The binder covered a surface of archaeal ribonuclease P protein component 4, from Nitrososphaerota, where helices and strands formed a hydrophobic patch bordered by basic side chains. This 71-residue minibinder laid its second helix across the patch and ran a loop along an exposed strand.

Target sequence: MNIKKKKRQIAENRVGYLVTEVEKSLKDNHNLAEIQAKQAREFSKKFNIKSGFSQRMLFCHKCKRFIVPGFNSRIRLSKIRKSVNITCLCCGFTYRKMINKSQTYI

Starting binder: MTAKEVFKKAHDKMIEQLNKKNPDEIELEFDAKSVSSSIVLDYAARVVKALIDGQQSRLSEIKDEAIDELQ

Structure prediction before any mutation:
Amino acid sequence: MNIKKKKRQIAENRVGYLVTEVEKSLKDNHNLAEIQAKQAREFSKKFNIKSGFSQRMLFCHKCKRFIVPGFNSRIRLSKIRKSVNITCLCCGFTYRKMINKSQTYI
Amino acid sequence: MTAKEVFKKAHDKMIEQLNKKNPDEIELEFDAKSVSSSIVLDYAARVVKALIDGQQSRLSEIKDEAIDELQ
Repeated sequence: MNIKKKKRQIAENRVGYLVTEVEKSLKDNHNLAEIQAKQAREFSKKFNIKSGFSQRMLFCHKCKRFIVPGFNSRIRLSKIRKSVNITCLCCGFTYRKMINKSQTYI
Repeated sequence: MTAKEVFKKAHDKMIEQLNKKNPDEIELEFDAKSVSSSIVLDYAARVVKALIDGQQSRLSEIKDEAIDELQ
């Protein structure tokens, strides 16, 4: 494994830890959770980190707010559209993540 | 209620919706305080994948795999 791949893996692990910290803060302090979520998103963009599927779906694609299913987002499944539909309750935008039949998920 | 029980309840409600015939969308109802959001989202994607592959019999296995990740 070359040094670039090792650095990318370390950065990906760090993004995962940041998201976990956002979820912990959400229980006690919504303002802190929003600040931490913004930092996690900016860190991911700055280092061009390809987050896992679930981590990418924790941010609204329109308003960029951190969204938690059952709190400020809603998850619906569509077999007909072959998608996971995530609705941000903050701005109302629904993102449809297409699930391809040939793709191995994860 | 434990995270495992919350997840099982949400799964059962999803199955009930699936069995009601021709829902355009099936809603996943999880308590945000009880279950990690990343686990819920991974579960959702695996369920849709199984449904479009015609592997509805795998839904119980997908539930059990997600519960194992709750540790």

The patch included target F53, M57, I75, L77, V84 and I86, with R76 and K79 at its rim. Every structure and outcome here reflects a computed view of the interface, not a laboratory measurement. Each candidate was built from the working design, the best so far, and compared with it.

## Candidate 1: A44F

In terms of binding, A44F was predicted to make the binder far inferior to the starting design. A44, in helix 2, had rested against target V84; with phenylalanine, no reliable binding arrangement emerged. The ring probably needed more room than this site offered.

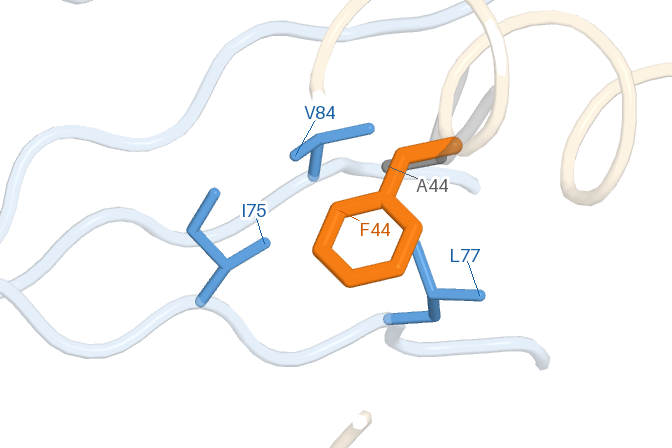
A44F near target I75, L77 and V84, with the old side chain gray, the new one orange and target residues blue. These views use one predicted model apiece and draw its polar contacts as dashes; the discussion ignores those that don't recur across predictions.

## Candidate 2: A45K and L51P

A45K with L51P, both in helix 2, left the modelled hold about as it was. Lysine kept alanine's contact with target F53 and traded Y105 for I99, while proline gave up leucine's contact with target K79. Neither was kept.

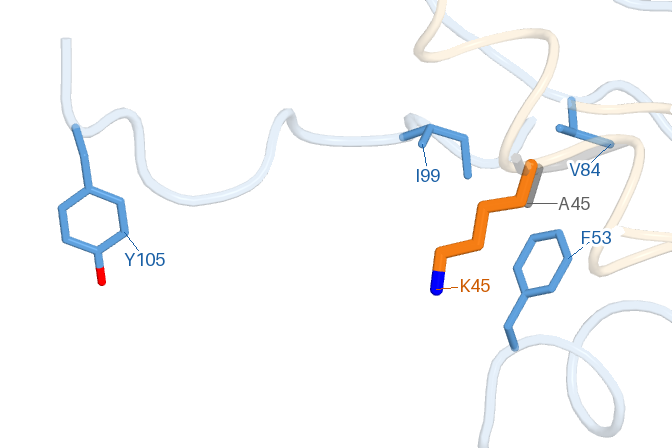
A45K beside target F53, V84, I99 and Y105.

## Candidate 3: A44I and K49H

Once A44I and K49H were made, the predicted interaction was severely undermined. K49, in helix 2, had touched target I99 and hydrogen-bonded to the K101 backbone, but now the binder could not be placed reliably. Crowding at 44, loss of the lysine, or both could have been responsible.

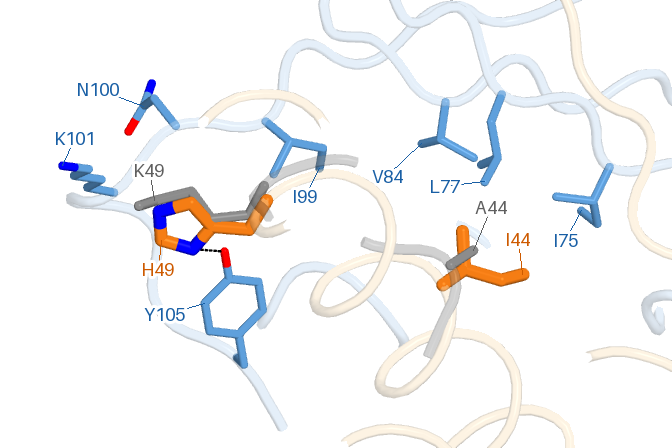
K49H and A44I with target residues including L77, V84, I99 and K101.

## Candidate 4: E25R and A44Q

E25R with A44Q made a far poorer predicted binder, with no dependable docking. Loop residue E25 had formed a salt bridge with target R76, which arginine might repel, and glutamine added polar bulk at 44. Their effects could not be separated.

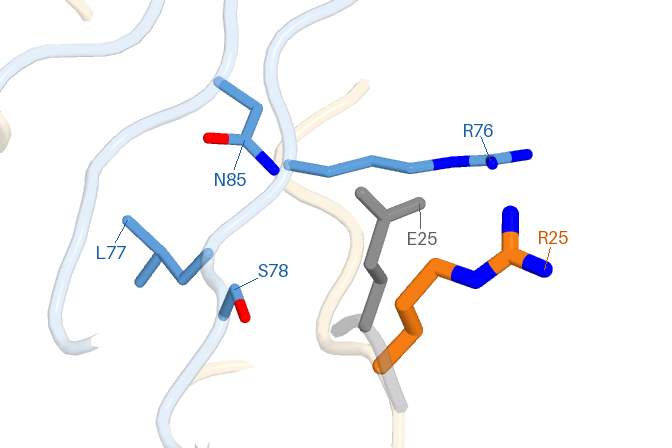
E25R near target R76, L77, S78 and N85.

## Candidate 5: E25D

E25D left the expected grip essentially unchanged and was not retained. The shorter acid still touched target R76, but lost the salt bridge and a hydrogen bond to target N85. New backbone pairing with target L77 may have compensated.

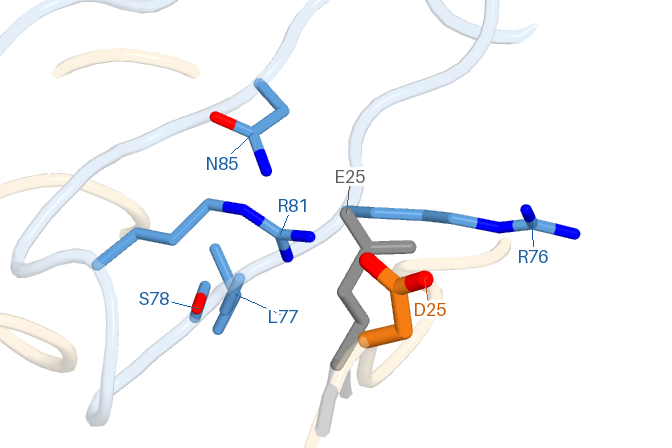
E25D beside target R76, L77 and N85.

## Candidate 6: V48L

With V48L, the computed interaction was strengthened, and this became the working design. In helix 2, leucine kept valine's contacts with target L77, K82, S83, V84 and I99 and also reached K79. Binder N22, P23 and D24 gained hydrogen bonds to that lysine, although binder S37 lost its bonds to target E23. The longer hydrophobic side chain apparently filled this edge of the patch better.

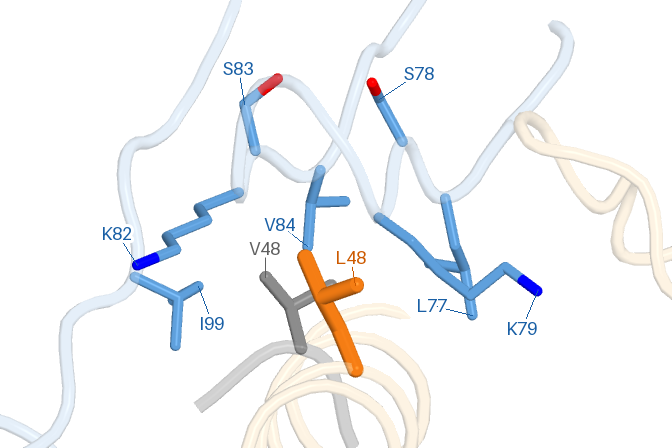
V48L among target L77, K79, K82, V84 and I99.

## Candidate 7: A44E

A44E made the binder much inferior in predicted binding. Glutamate reached target I75 as well as V84, while binder S36 and S38 lost hydrogen bonds to target E23. A larger, charged group was probably costly to bury against these nonpolar residues.

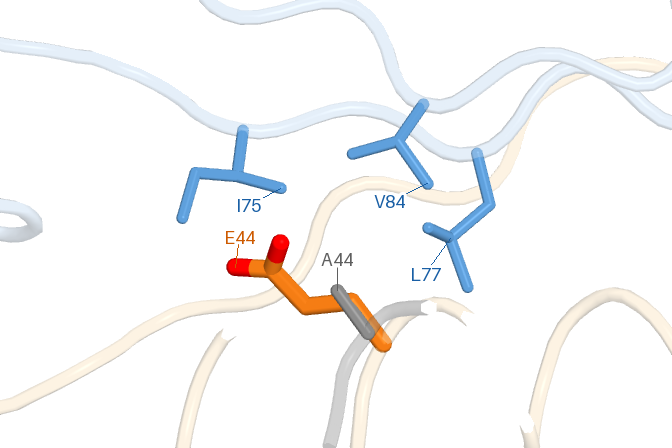
A44E beside target I75, L77 and V84.

## Candidate 8: D24L

D24L left the modelled hold much as before and was set aside. Like aspartate, leucine at this loop position touched target I80, but backbone pairing with target K79 disappeared. Extra hydrophobicity brought no evident net benefit.

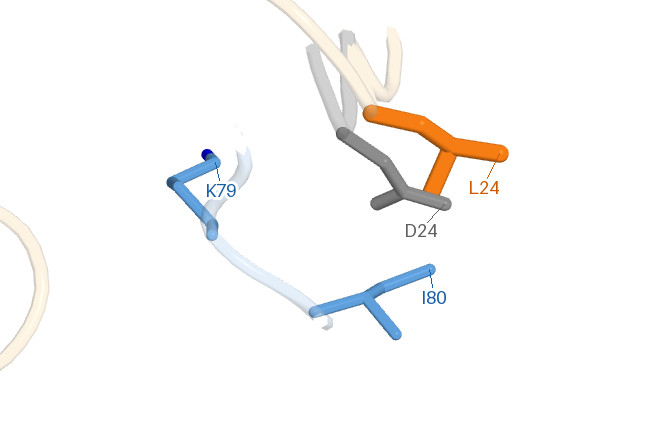
D24L near target K79 and I80.

## Candidate 9: S34V and A44W

After S34V and A44W, the predicted interaction was greatly weakened. Loop residue S34 had touched target K27, but the new binder found no convincing placement. Tryptophan fitted the pattern of crowding at 44, though valine may have contributed.

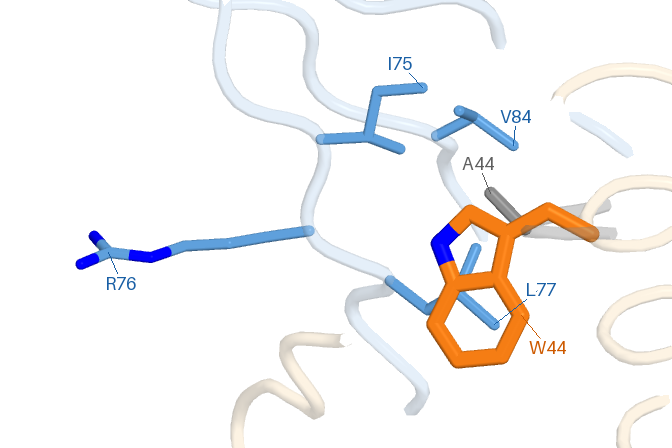
A44W with target I75, R76, L77 and V84.

## Candidate 10: K33W and A44F

K33W with A44F was expected to bind less well than the working design. Loop residue K33 had lain against target F71, whereas tryptophan only grazed E23 and V68. Phenylalanine met target I75, L77 and V84, and the binder shifted, perhaps to accommodate the ring.

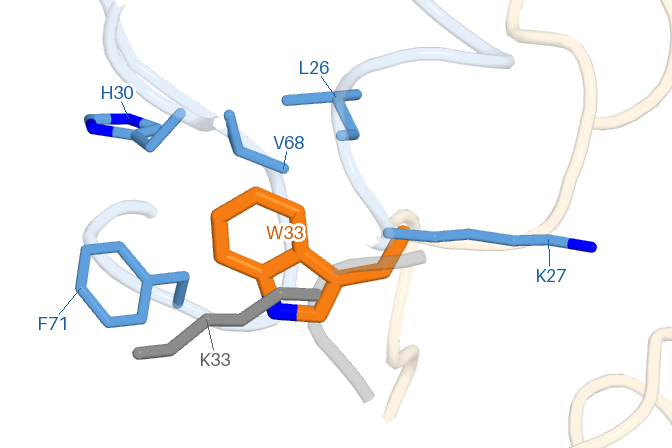
K33W near target K27, H30, V68 and F71.

## Candidate 11: S37W and L41M

S37W with L41M, both in helix 2, tightened the predicted hold, and both were carried forward. Serine had only brushed the target. Tryptophan nestled among target M57, L58, I67, V68, P69, S73, I75 and I86 and hydrogen-bonded to the M57 and I67 backbones. Methionine kept leucine's contacts with target F53 and I86, exchanging S54 and M57 for V84 and K97.

An indole offers a broad nonpolar face and a hydrogen-bond donor, so it plausibly suited an underfilled pocket. Neither substitution was tested alone, however, so the gain belonged to the pair.

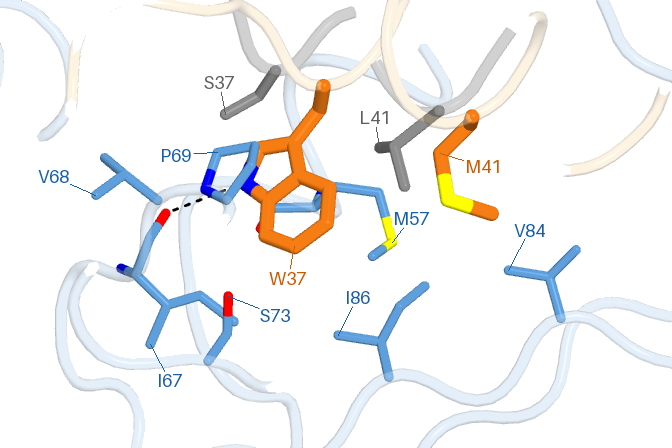
S37W and L41M among target M57, I67, P69, V84 and I86.

## Candidate 12: D24V

Once D24V was made, the computed interaction was roughly preserved. Valine only skimmed target residues 77 to 80 and lost the backbone pairing with K79, while binder E25 gained a hydrogen bond to target N85. That pairing again seemed dispensable, but the working design kept D24.

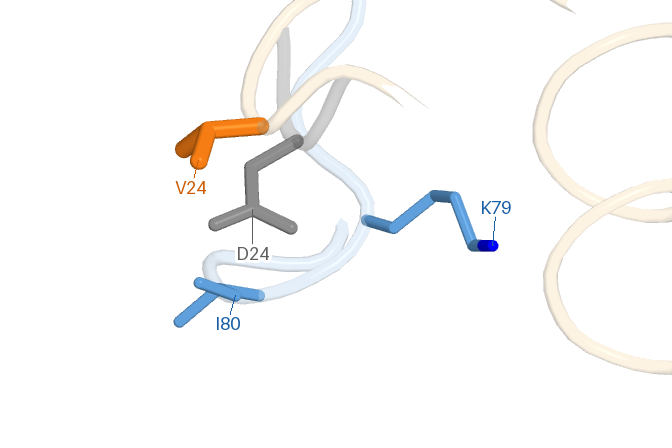
D24V beside target K79 and I80.

## Candidate 13: D24W and L28Y

In predicted binding, the loop substitutions D24W and L28Y made the binder inferior. Tryptophan leaned on target K79 without aspartate's backbone pairing. Tyrosine still touched target L77 but lost leucine's packing and backbone pairing with I75. Together, the bulky rings may have disturbed the loop's fit along the strand.

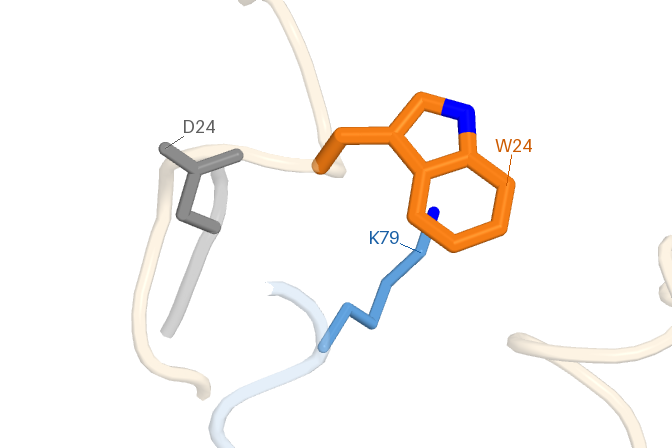
D24W near target K79, with the old binder laid onto the new pose.

## Candidate 14: A32I

A32I left the expected hold about the same and was not adopted. Alanine had lightly touched target P69 and G70, and isoleucine merely grazed P69. This loop position seemed too peripheral for added bulk to matter.

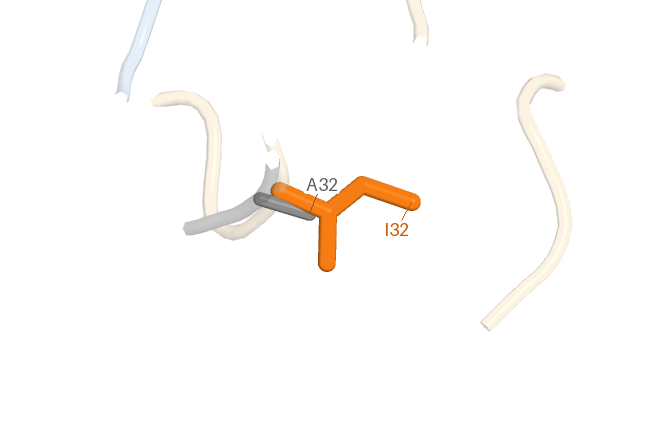
A32I, with no target residue close enough to be drawn.

## Candidate 15: S34G and A45S

With S34G and A45S, the modelled interaction grew stronger, and both entered the working design. Glycine exchanged serine's contact with target K27 for backbone pairing with target P69, perhaps helped by its conformational freedom. In helix 2, position 45 remained only lightly engaged. Binder E27 gained contacts with target S78 and N85, while binder residues 22 to 24 lost their hydrogen bonds to target K79. The loop apparently resettled, but neither substitution could be credited alone.

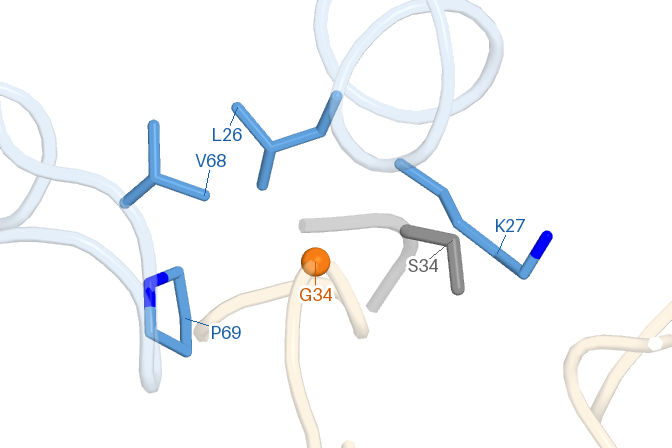
S34G near target L26, K27, V68 and P69.

## Candidate 16: A44I and L51D

A44I with L51D was predicted to make a far inferior binder. Isoleucine added target I75 to alanine's contacts with L77 and V84, and aspartate turned a glancing contact with target K79 into a salt bridge. Yet binder G34 lost its pairing with target P69. Bulk at 44 may have cost more than the new contacts supplied.

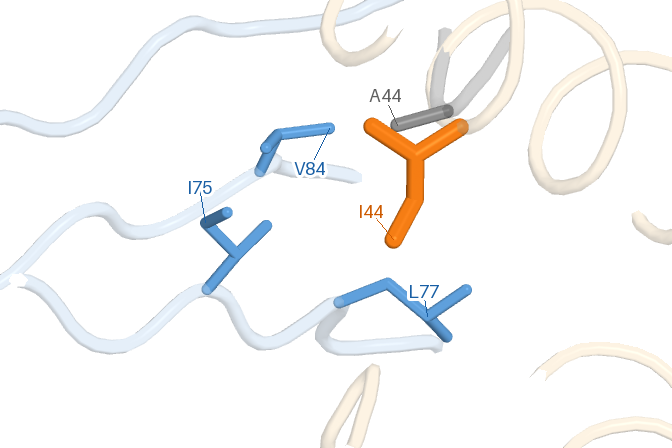
A44I beside target I75, L77 and V84.

## Candidate 17: E27Y and W37D

E27Y with W37D left the computed hold much looser. In the loop, tyrosine touched target R74 and R76 but lost glutamate's hydrogen bond to N85. Aspartate lost tryptophan's hydrogen bonds to the target backbone and its contacts with L58, S73, I75 and I86. A small acid probably suited this hydrophobic pocket poorly, though its effect was not isolated.

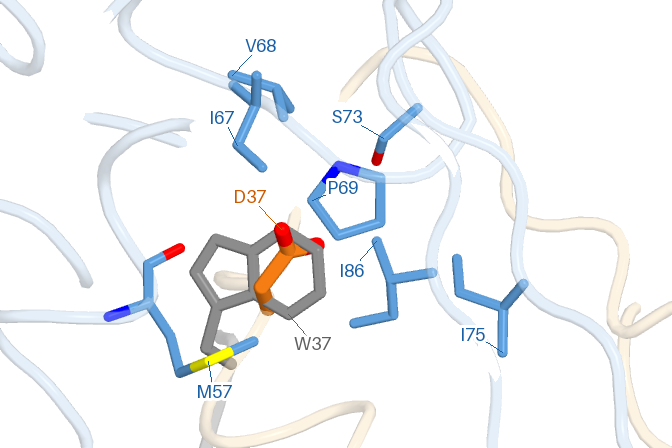
W37D among target M57, I67, P69, I75 and I86.

## What the target wanted

The best design was candidate 15, which carried S34G, S37W, L41M, A45S and V48L. It was predicted to bind far better than the start, with a confidently modelled interface.

Final binder: MTAKEVFKKAHDKMIEQLNKKNPDEIELEFDAKGVSWSIVMDYASRVLKALIDGQQSRLSEIKDEAIDELQ

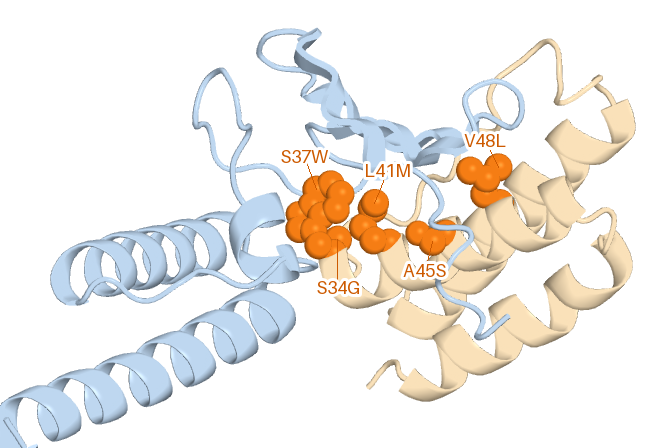
The final complex, with the target pale blue, the binder pale orange and side chains that differ from the start as orange spheres.

The predictions favored a hydrophobic face on binder helix 2, with each side chain sized to its site. Tryptophan at 37 occupied the pocket around target M57, I67 and P69, accompanied by methionine at 41 against target F53 and I86. Leucine at 48 spanned target L77, K79 and I99. Between them, binder position 44 fared best as alanine: every candidate with a larger residue there did worse, whether that residue was aromatic, branched, polar or charged.

In the binder loop, the favored design paired the backbones of L28, F30 and G34 with target L77, I75 and P69, the glycine having arrived together with serine at 45. Binder positions 24, 25 and 32 tolerated the single substitutions tried without gain. The predictions argued most clearly against bulk at 44 and, from paired substitutions only, against a small acid at 37 or large rings at 24 and 28.